Q: What surface does this nanobody cover on its target, a DUF1488 domain-containing protein from Nitrobacteraceae?

Target: MVLAQGEFKTYDSDRDVVRFTMKNGDAEVPCAISTSAMDNLDSPIKVSESQREAQFMRLRPRIEERAARKILDAEFEGRPAGIILRSIDFRTSDKLHVA

Starting nanobody: QVQLQESGGGLVQAGGSLTLSCAVSGLTISTANMGWFRQAPGKEREFVAAILPVAGLTYYTDSVKGRFTISRDNAKNTVFLQMNSLKPEDTAVYYCAASESVNGRYYNRPDYYGYWGQGTQVTVSS

Predicted structure:
């Protein structure tokens, strides 16, 4: 498995997510991040809806690192199956588990 | 009705190779989580490898990484397990399994899979 940067796809205002991809070789992994998760990461910067792509681009390394970790753990959801990032995915205390 | 049929097992010397096949009917493998499990005598069934529909992602138990490769041929609706550098510890009955669940987090748990083959014996002699 060789995960790489994919593409920004769109801001989906109906679902309040930014949609993007990660790559596994030639194949794309569909991903999304909630706007609330991005706002929490970006604090105290406040953005309008027209600025969501720019917000994604400045946060991209942190977003992609977290998406890659979910992919490695096979934490897929939704239909079609993909990765969804929410505010809880960036809370360090919530990520610690006893095996 | 869903059926999984393994083939390709047999007796092989340590260091040798085998390819297992799992022919699937009644289920389209391109939309399913497909896995290989194995069970040695007196042991619980253990995870070996999985391939997910999302981006063809593959997962392996640590003891087989770099030696085993899971793959699929969607046109033949068949999953494969290429086993190289075989060790006596790889001796087991190998089972093909399928799950239609979207969440792949439990790919390494037998109770995640709703469909199972009857198994094929792999014996690795020293």
């Amino acid at each position: 498995m060789v995960l790489a940067q994919g593409e920004f796809k769109t801001y989906d205002s109906d679902r309040d997510v930014v949609r993007f991809t990660m790559k596994n070789g030639d194949a794309e992994v569909p991903c999304a991040i909630s706007t609330s998760a991005m706002d929490n990461l970006d604090s105290p910067i406040k953005v309008s809806e027209s600025q969501r792509e720019a917000q994604f681009m400045r946060l991209r390394p942190r977003i992609e690192e977290r998406a890659a970790r979910k992919i490695l753990d096979a934490e897929f959801e939704g239909r079609p199956a993909g990765i969804i990032l929410r505010s809880i995915d960036f809370r360090t205390s919530d990520k610690l588990h006893v095996a | 009705q869903v059926q999984l049929q393994e083939s390709g097992g047999g007796l092989v010397q340590a260091g040798g190779s085998l390819t297992l096949s799992c022919a699937v009917s009644g289920l389209t493998i391109s939309t399913a989580n497909m896995g290989w499990f194995r069970q040695a005598p007196g042991k619980e069934r253990e995870f070996v490898a999985a391939i997910l529909p999302v981006a063809g992602l593959t997962y392996y138990t640590d003891s087989v990484k770099g030696r085993f490769t899971i793959s699929r041929d969607n046109a033949k609706n068949t999953v494969f397990l290429q086993m190289n550098s075989l060790k006596p510890e790889d001796t087991a009955v190998y089972y093909c399994a399928a799950s239609e669940s979207v969440n792949g987090r439990y790919y390494n748990r037998p109770d995640y899979y709703g469909y199972w083959g009857q198994g094929t014996q792999v014996t690795v002699s020293s």

A: It covers a helix end (Ile71 to Asp73), the following loop (including Ala74, Phe76 and Ala81), and nearby Met1 and Asn24. The nanobody, numbered sequentially along its chain, binds through CDR2 and CDR3. All structures and binding outcomes here are computer predictions, not measurements. Each round is compared with the parent sequence, the best design so far, which stays unless a change is adopted.

Q: Is A55F+V102T expected to keep, gain or lose binding?

A: It is likely to lose binding. In CDR2, Phe55 keeps alanine's backbone hydrogen bond to target Asn24 and adds packing on Val29, Pro30, Phe76 and Ala81. In CDR3, however, the more polar Thr102 gives up valine's contacts with target Glu77 and Ala81, and binder Gly104 loses its backbone bond to target Ala74. These losses may outweigh the new packing.

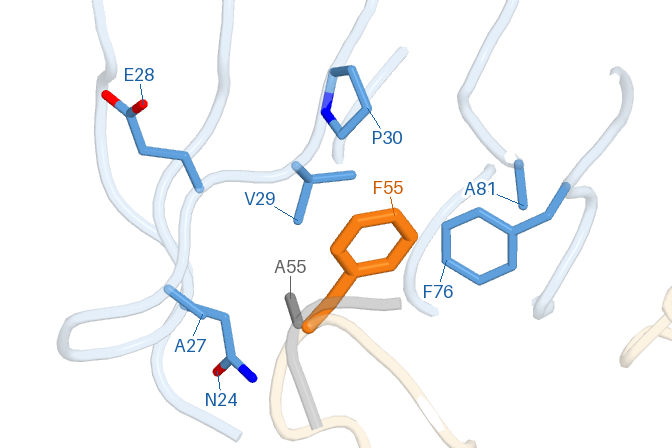
A55F near target Asn24, Val29, Pro30 and Phe76, with the old side chain gray, the new one orange and target residues blue. These views use one predicted model apiece and draw its polar contacts as dashes; some don't hold up in repeat predictions, and the text doesn't count them.

Q: Should G56S+L57Q go into affinity maturation?

A: No, it is predicted to undermine binding. In CDR2, Gly56 only grazes target Asn24, while Leu57 rests against Met1, Asn24, Ile71 and Phe76. The variant has no reliable placement. Polar glutamine may suit that greasy patch poorly, though serine could share the blame.

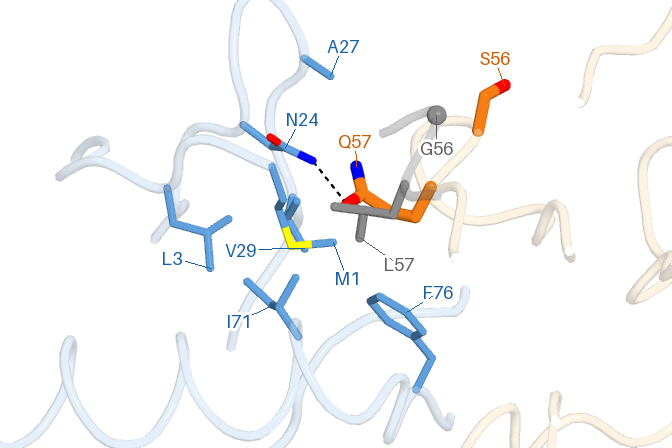
G56S+L57Q near target Met1, Asn24, Ile71 and Phe76.

Q: Does Y59R leave the target bound more firmly?

A: No, less firmly in the prediction. Tyr59 in CDR2 lies against target Met1, Leu72 and Ala74 and hydrogen-bonds to the Ile71 backbone. Arginine yields no dependable pose, perhaps because a flexible, charged chain cannot replace the ring.

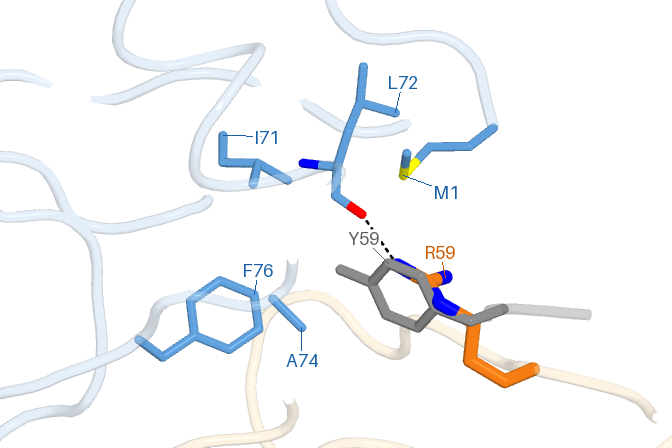
Y59R near target Met1, Ile71, Leu72 and Ala74.

Q: Does L52T+Y59H weaken or strengthen the association?

A: The prediction is that it weakens it greatly, leaving the pose uncertain. Threonine is more polar than CDR2's Leu52, which touches target Phe76, and histidine may be too short for tyrosine's bond to target Ile71. Either could be responsible.

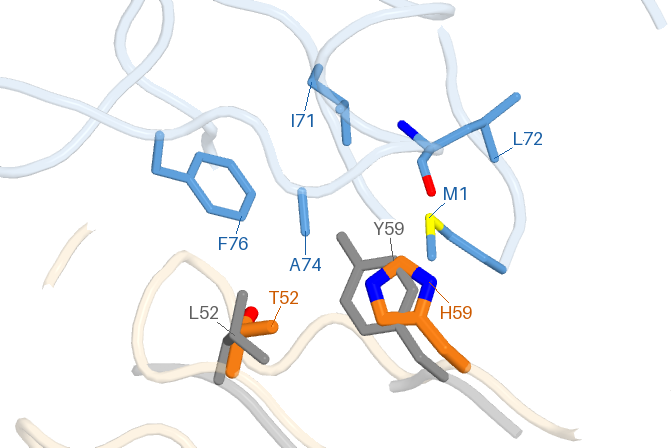
L52T+Y59H near target Ile71, Leu72 and Phe76.

Q: What is expected of Y59M?

A: A likely loss of binding, again without a settled pose. Methionine is hydrophobic but lacks the ring and hydroxyl, so greasiness alone seems insufficient beside target Ile71 and Leu72.

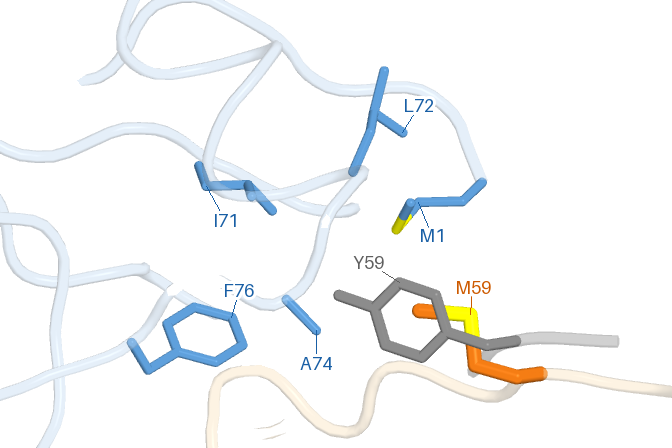
Y59M near target Met1, Ile71 and Leu72.

Q: Is Y107R worth taking forward?

A: Yes, it is predicted to boost binding and joins the parent sequence. Tyr107 in CDR3 leans on target Ala74. Arginine keeps that contact and adds a hydrogen bond to the Asp73 backbone. Helix ends expose carbonyl oxygens, which plausibly suit a long, positively charged donor.

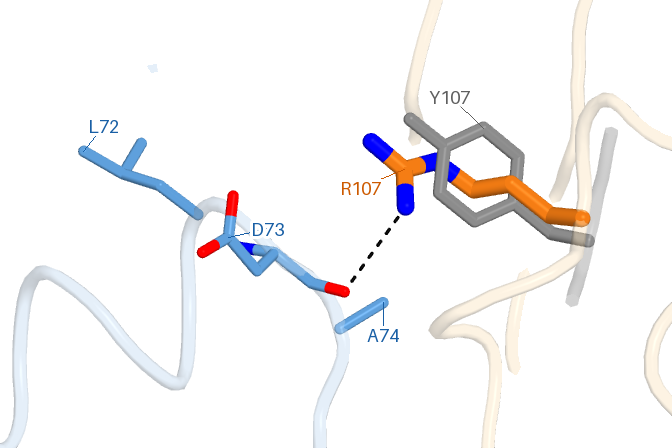
Y107R near target Leu72, Asp73 and Ala74.

Q: Does R107G hold the target more firmly?

A: No, far less firmly in the model. Glycine loses both the Asp73 bond and the Ala74 packing on the target. Binder Gly104 and Arg105 also lose their backbone bonds to target Ala74, suggesting that a substantial side chain at 107 braces CDR3.

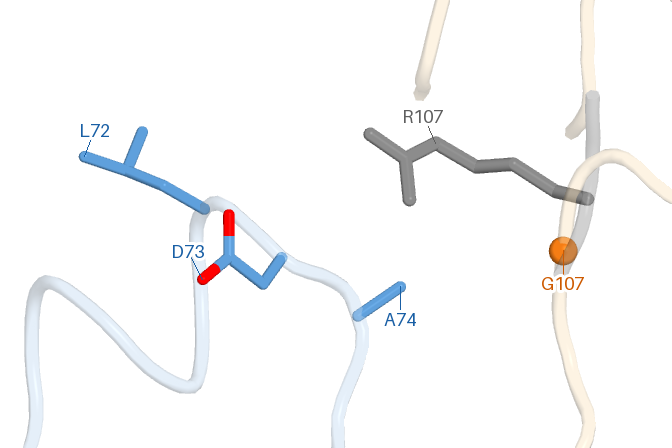
R107G near target Leu72, Asp73 and Ala74.

Q: Does L52V+G114S weaken or strengthen the association?

A: It is predicted to strengthen it, so both changes enter the parent sequence. Val52 touches target Phe76 as leucine does, and position 114 in CDR3 has no lasting target contact before or after. The contacts don't explain the gain, and neither change can be credited alone.

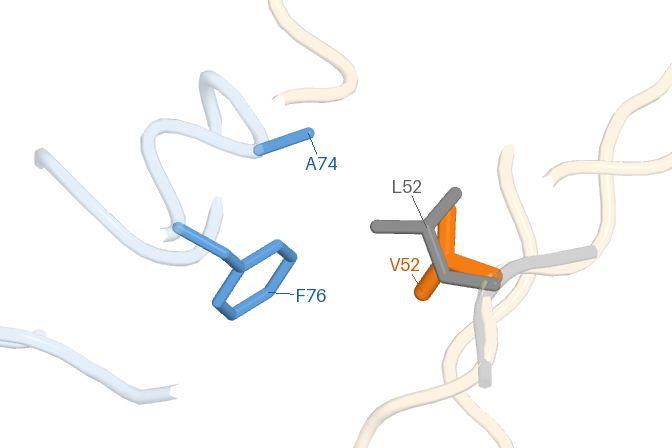
L52V near target Ala74 and Phe76.

Q: Would G104S+R105Y keep, gain or lose binding?

A: It would probably lose binding. Both CDR3 positions keep their backbone bonds to target Ala74, while Ser104 adds contact with Phe76, and Tyr105 with Asp73 and Glu75. The added contacts don't account for a loss; giving up glycine's flexibility, or a positive charge near acidic residues, might.

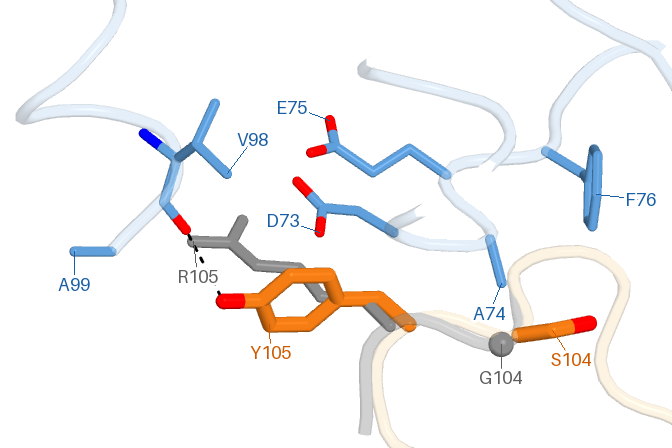
G104S+R105Y near target Asp73, Ala74, Glu75 and Phe76.

Q: Should N103V go into affinity maturation?

A: No, it is predicted to undermine binding severely. Asn103 in CDR3 only brushes target Ala74, Glu75 and Phe76, whereas valine sits against Glu77 and Gly78. Binder Gly104 and Arg105 lose their bonds to target Ala74, and binder Val102 leaves target Ala81. Asparagine may support a loop shape that branched valine disfavors.

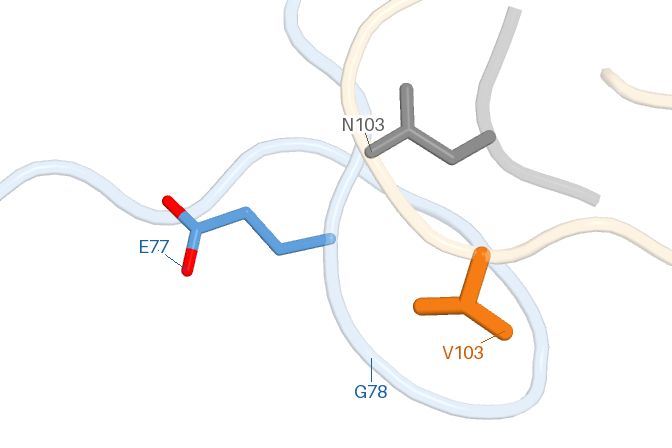
N103V near target Glu77 and Gly78, with the old binder laid onto the new pose.

Q: Is the target held more firmly with V54I+L57V?

A: No, the modelled hold is looser. In CDR2, Ile54 matches valine's contacts with target Val29, Phe76 and Ala81. The shorter Val57 keeps only target Phe76, losing Met1, Asn24 and Ile71, and binder Arg107 loses its bond to target Asp73. Reduced reach at 57 is a plausible cause, though not isolated here.

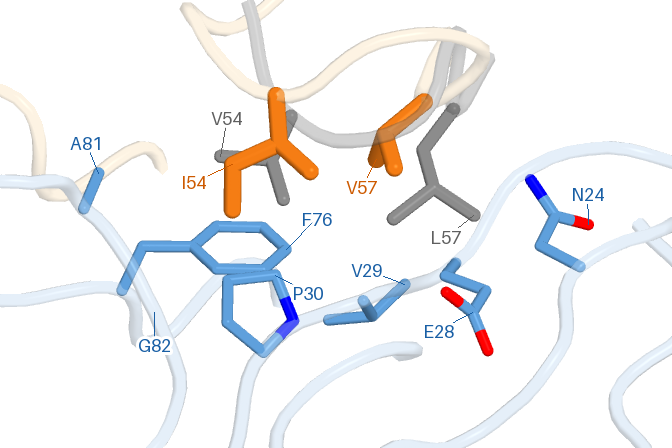
V54I+L57V near target Asn24, Val29, Phe76 and Ala81.

Q: Does D111S weaken or strengthen the association?

A: Neither, by prediction, so the parent sequence stays. This CDR3 position does not engage the target as aspartate or serine. Binder Val102 picks up contact with target Phe76, without evident benefit.

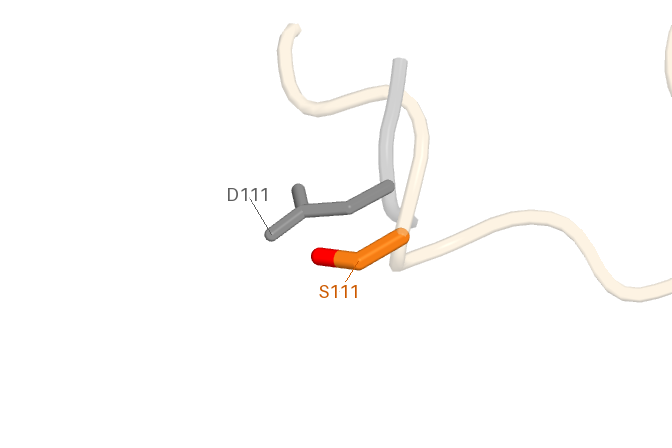
D111S, with no target residue close enough to be drawn.

Q: What is expected of L57Y?

A: A large predicted loss. Tyrosine keeps leucine's target contacts and adds Leu3 and Val29, but binder Ala55 loses target Val29, and binder Arg107 loses its packing on target Ala74. The bulky ring may push the rest of the interface out of position.

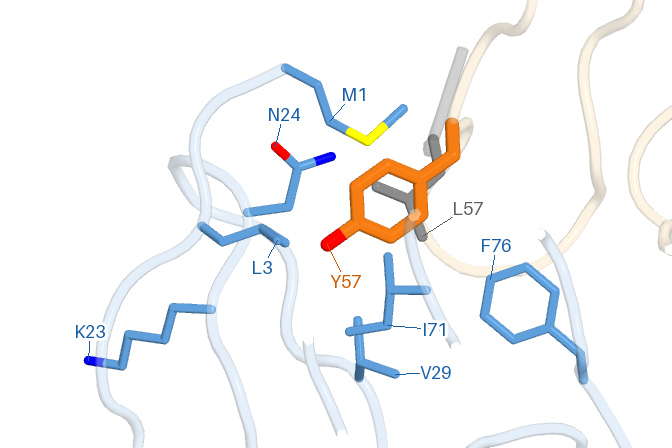
L57Y near target Met1, Leu3, Asn24, Val29, Ile71 and Phe76.

Q: Is V54I+Y59M worth taking forward?

A: No, it is expected to undermine binding badly. Ile54 keeps target Phe76 and Ala81 but loses Val29, as does binder Ala55. Met59 retains none of tyrosine's contacts, and a new bond from binder Arg107 to the target Leu72 backbone apparently cannot compensate. This fits the earlier result for Y59M alone, although isoleucine may contribute.

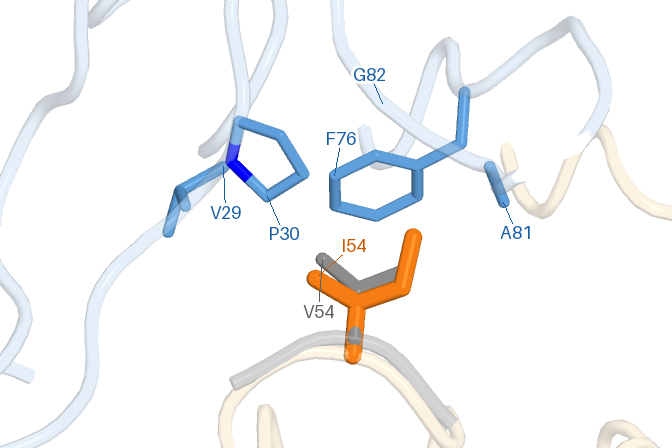
V54I near target Val29, Phe76 and Ala81.

Q: Does P53M leave the target bound more firmly?

A: Yes, more firmly in the prediction, and it joins the parent sequence. Neither residue at this CDR2 position makes steady target contact, but others shift. Binder Leu57 trades target Ile71 for Val29, binder Val102 trades target Ala81 for Phe76, and binder Ala55 loses its bond to target Asn24. Removing proline's backbone constraint may let CDR2 settle better.

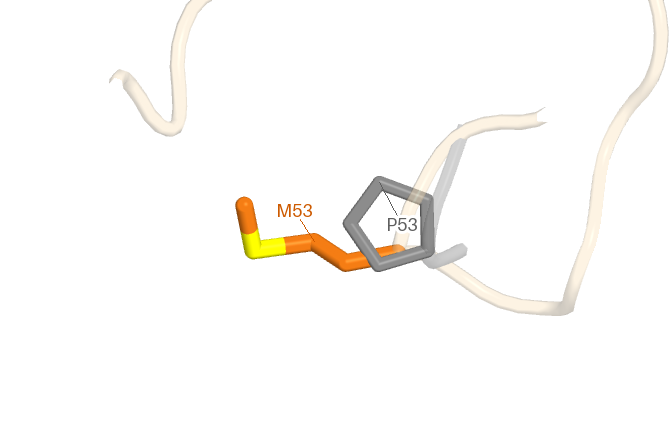
P53M, with no target residue close enough to be drawn.

Q: Does G104N weaken or strengthen the association?

A: It weakens the modelled association sharply. Glycine's backbone bond to target Ala74 disappears, and asparagine only skims Ala74 and Phe76. Binder Tyr59 also loses target Leu72, and binder Arg107 its bond to target Asp73. Since serine preserves the Ala74 bond, asparagine's greater size may be the problem.

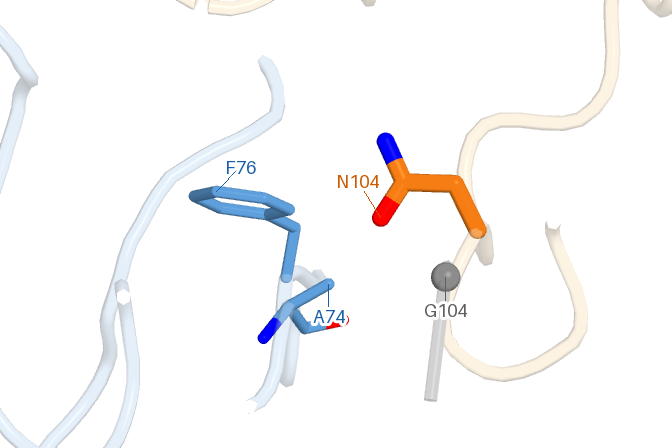
G104N near target Ala74 and Phe76.

Q: Would V54M+V102L keep, gain or lose binding?

A: It is likely to lose a great deal, and no trustworthy pose emerges. In the parent sequence, both valines rest on target Phe76, with Val54 also touching Ala81 and Val102 touching Glu77. Longer side chains may crowd this loop, though their effects cannot be separated.

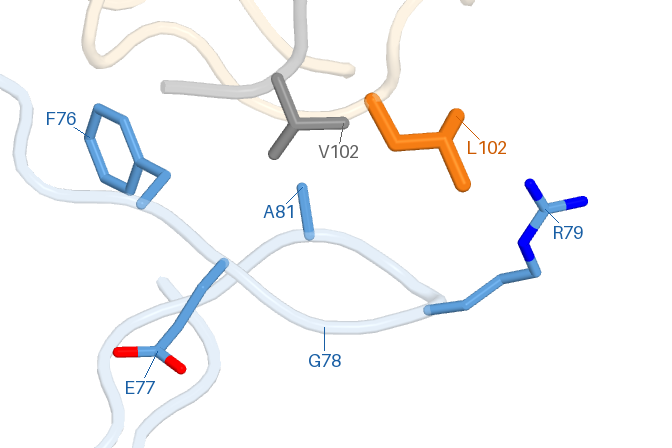
V102L near target Phe76, Glu77 and Ala81.

Q: Should V102Y go into affinity maturation?

A: No, it is predicted to undermine binding heavily. Tyrosine keeps valine's contacts with target Phe76 and Glu77 and adds Ala81, while binder Leu57 shifts from target Val29 back to Ile71. The contacts don't explain so large a drop, though the ring may fit awkwardly.

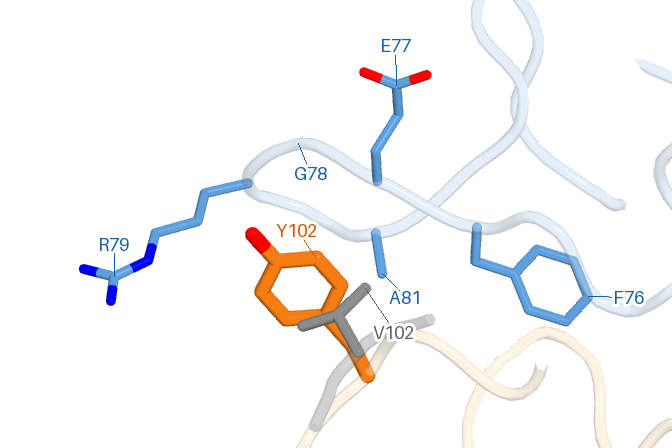
V102Y near target Phe76, Glu77 and Ala81.

Q: Is the target held more firmly with A55E+L57Y?

A: No, far less firmly by prediction, with no credible pose. Glutamate puts a charge where binder Ala55 meets hydrophobic target Val29, and L57Y alone already fares poorly, so glutamate's share is unclear.

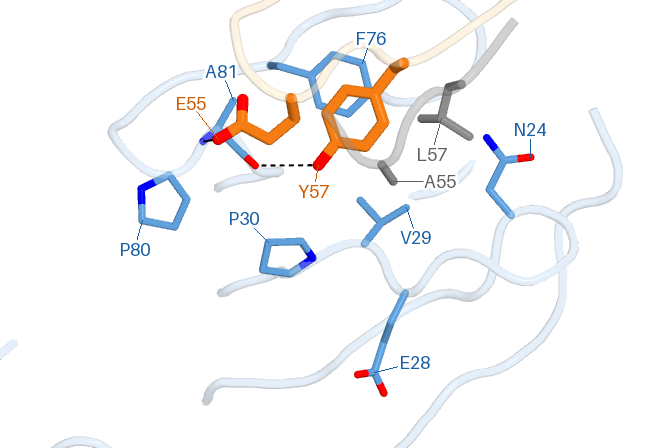
A55E+L57Y near target Asn24, Val29 and Phe76.

Q: Which design is best overall?

A: The one carrying L52V+P53M+Y107R+G114S. It is predicted to bind far better than the start, with a confidently modelled interface.

Final nanobody: QVQLQESGGGLVQAGGSLTLSCAVSGLTISTANMGWFRQAPGKEREFVAAIVMVAGLTYYTDSVKGRFTISRDNAKNTVFLQMNSLKPEDTAVYYCAASESVNGRYRNRPDYYSYWGQGTQVTVSS

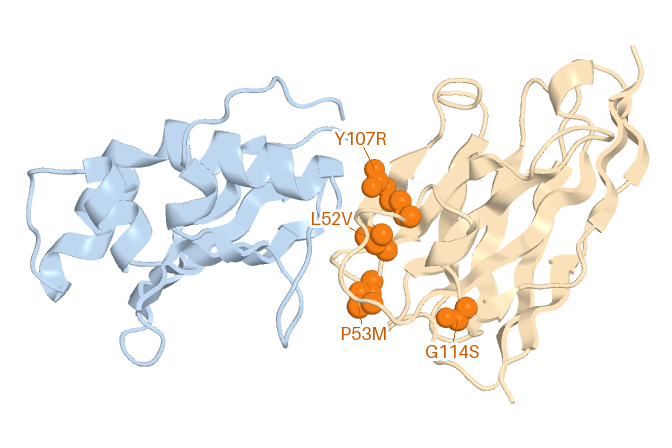
The final complex, with the target pale blue, the binder pale orange and side chains that differ from the start as orange spheres.

Q: What does this target want from a binder?

A: The predictions favor modestly sized hydrophobic side chains around target Met1, Val29, Phe76 and Ala81, supplied by binder Val54, Ala55, Leu57 and Val102. At the target's helix end, they favor binder Tyr59 and Arg107, which combine packing with hydrogen bonds to the Ile71 and Asp73 backbones. Binder Gly104 and Arg105 pair with the backbone of target Ala74, apparently supported by binder Asn103. Outside the direct contacts, they favor Met53 over proline, and Val52 with Ser114 as a pair.

They argue against replacing Tyr59, removing the side chain at 107, putting valine at 103 or asparagine at 104, and placing tyrosine at 57 or 102. On this surface, extra contacts often accompany weaker predicted binding, so fit appears to matter more than bulk.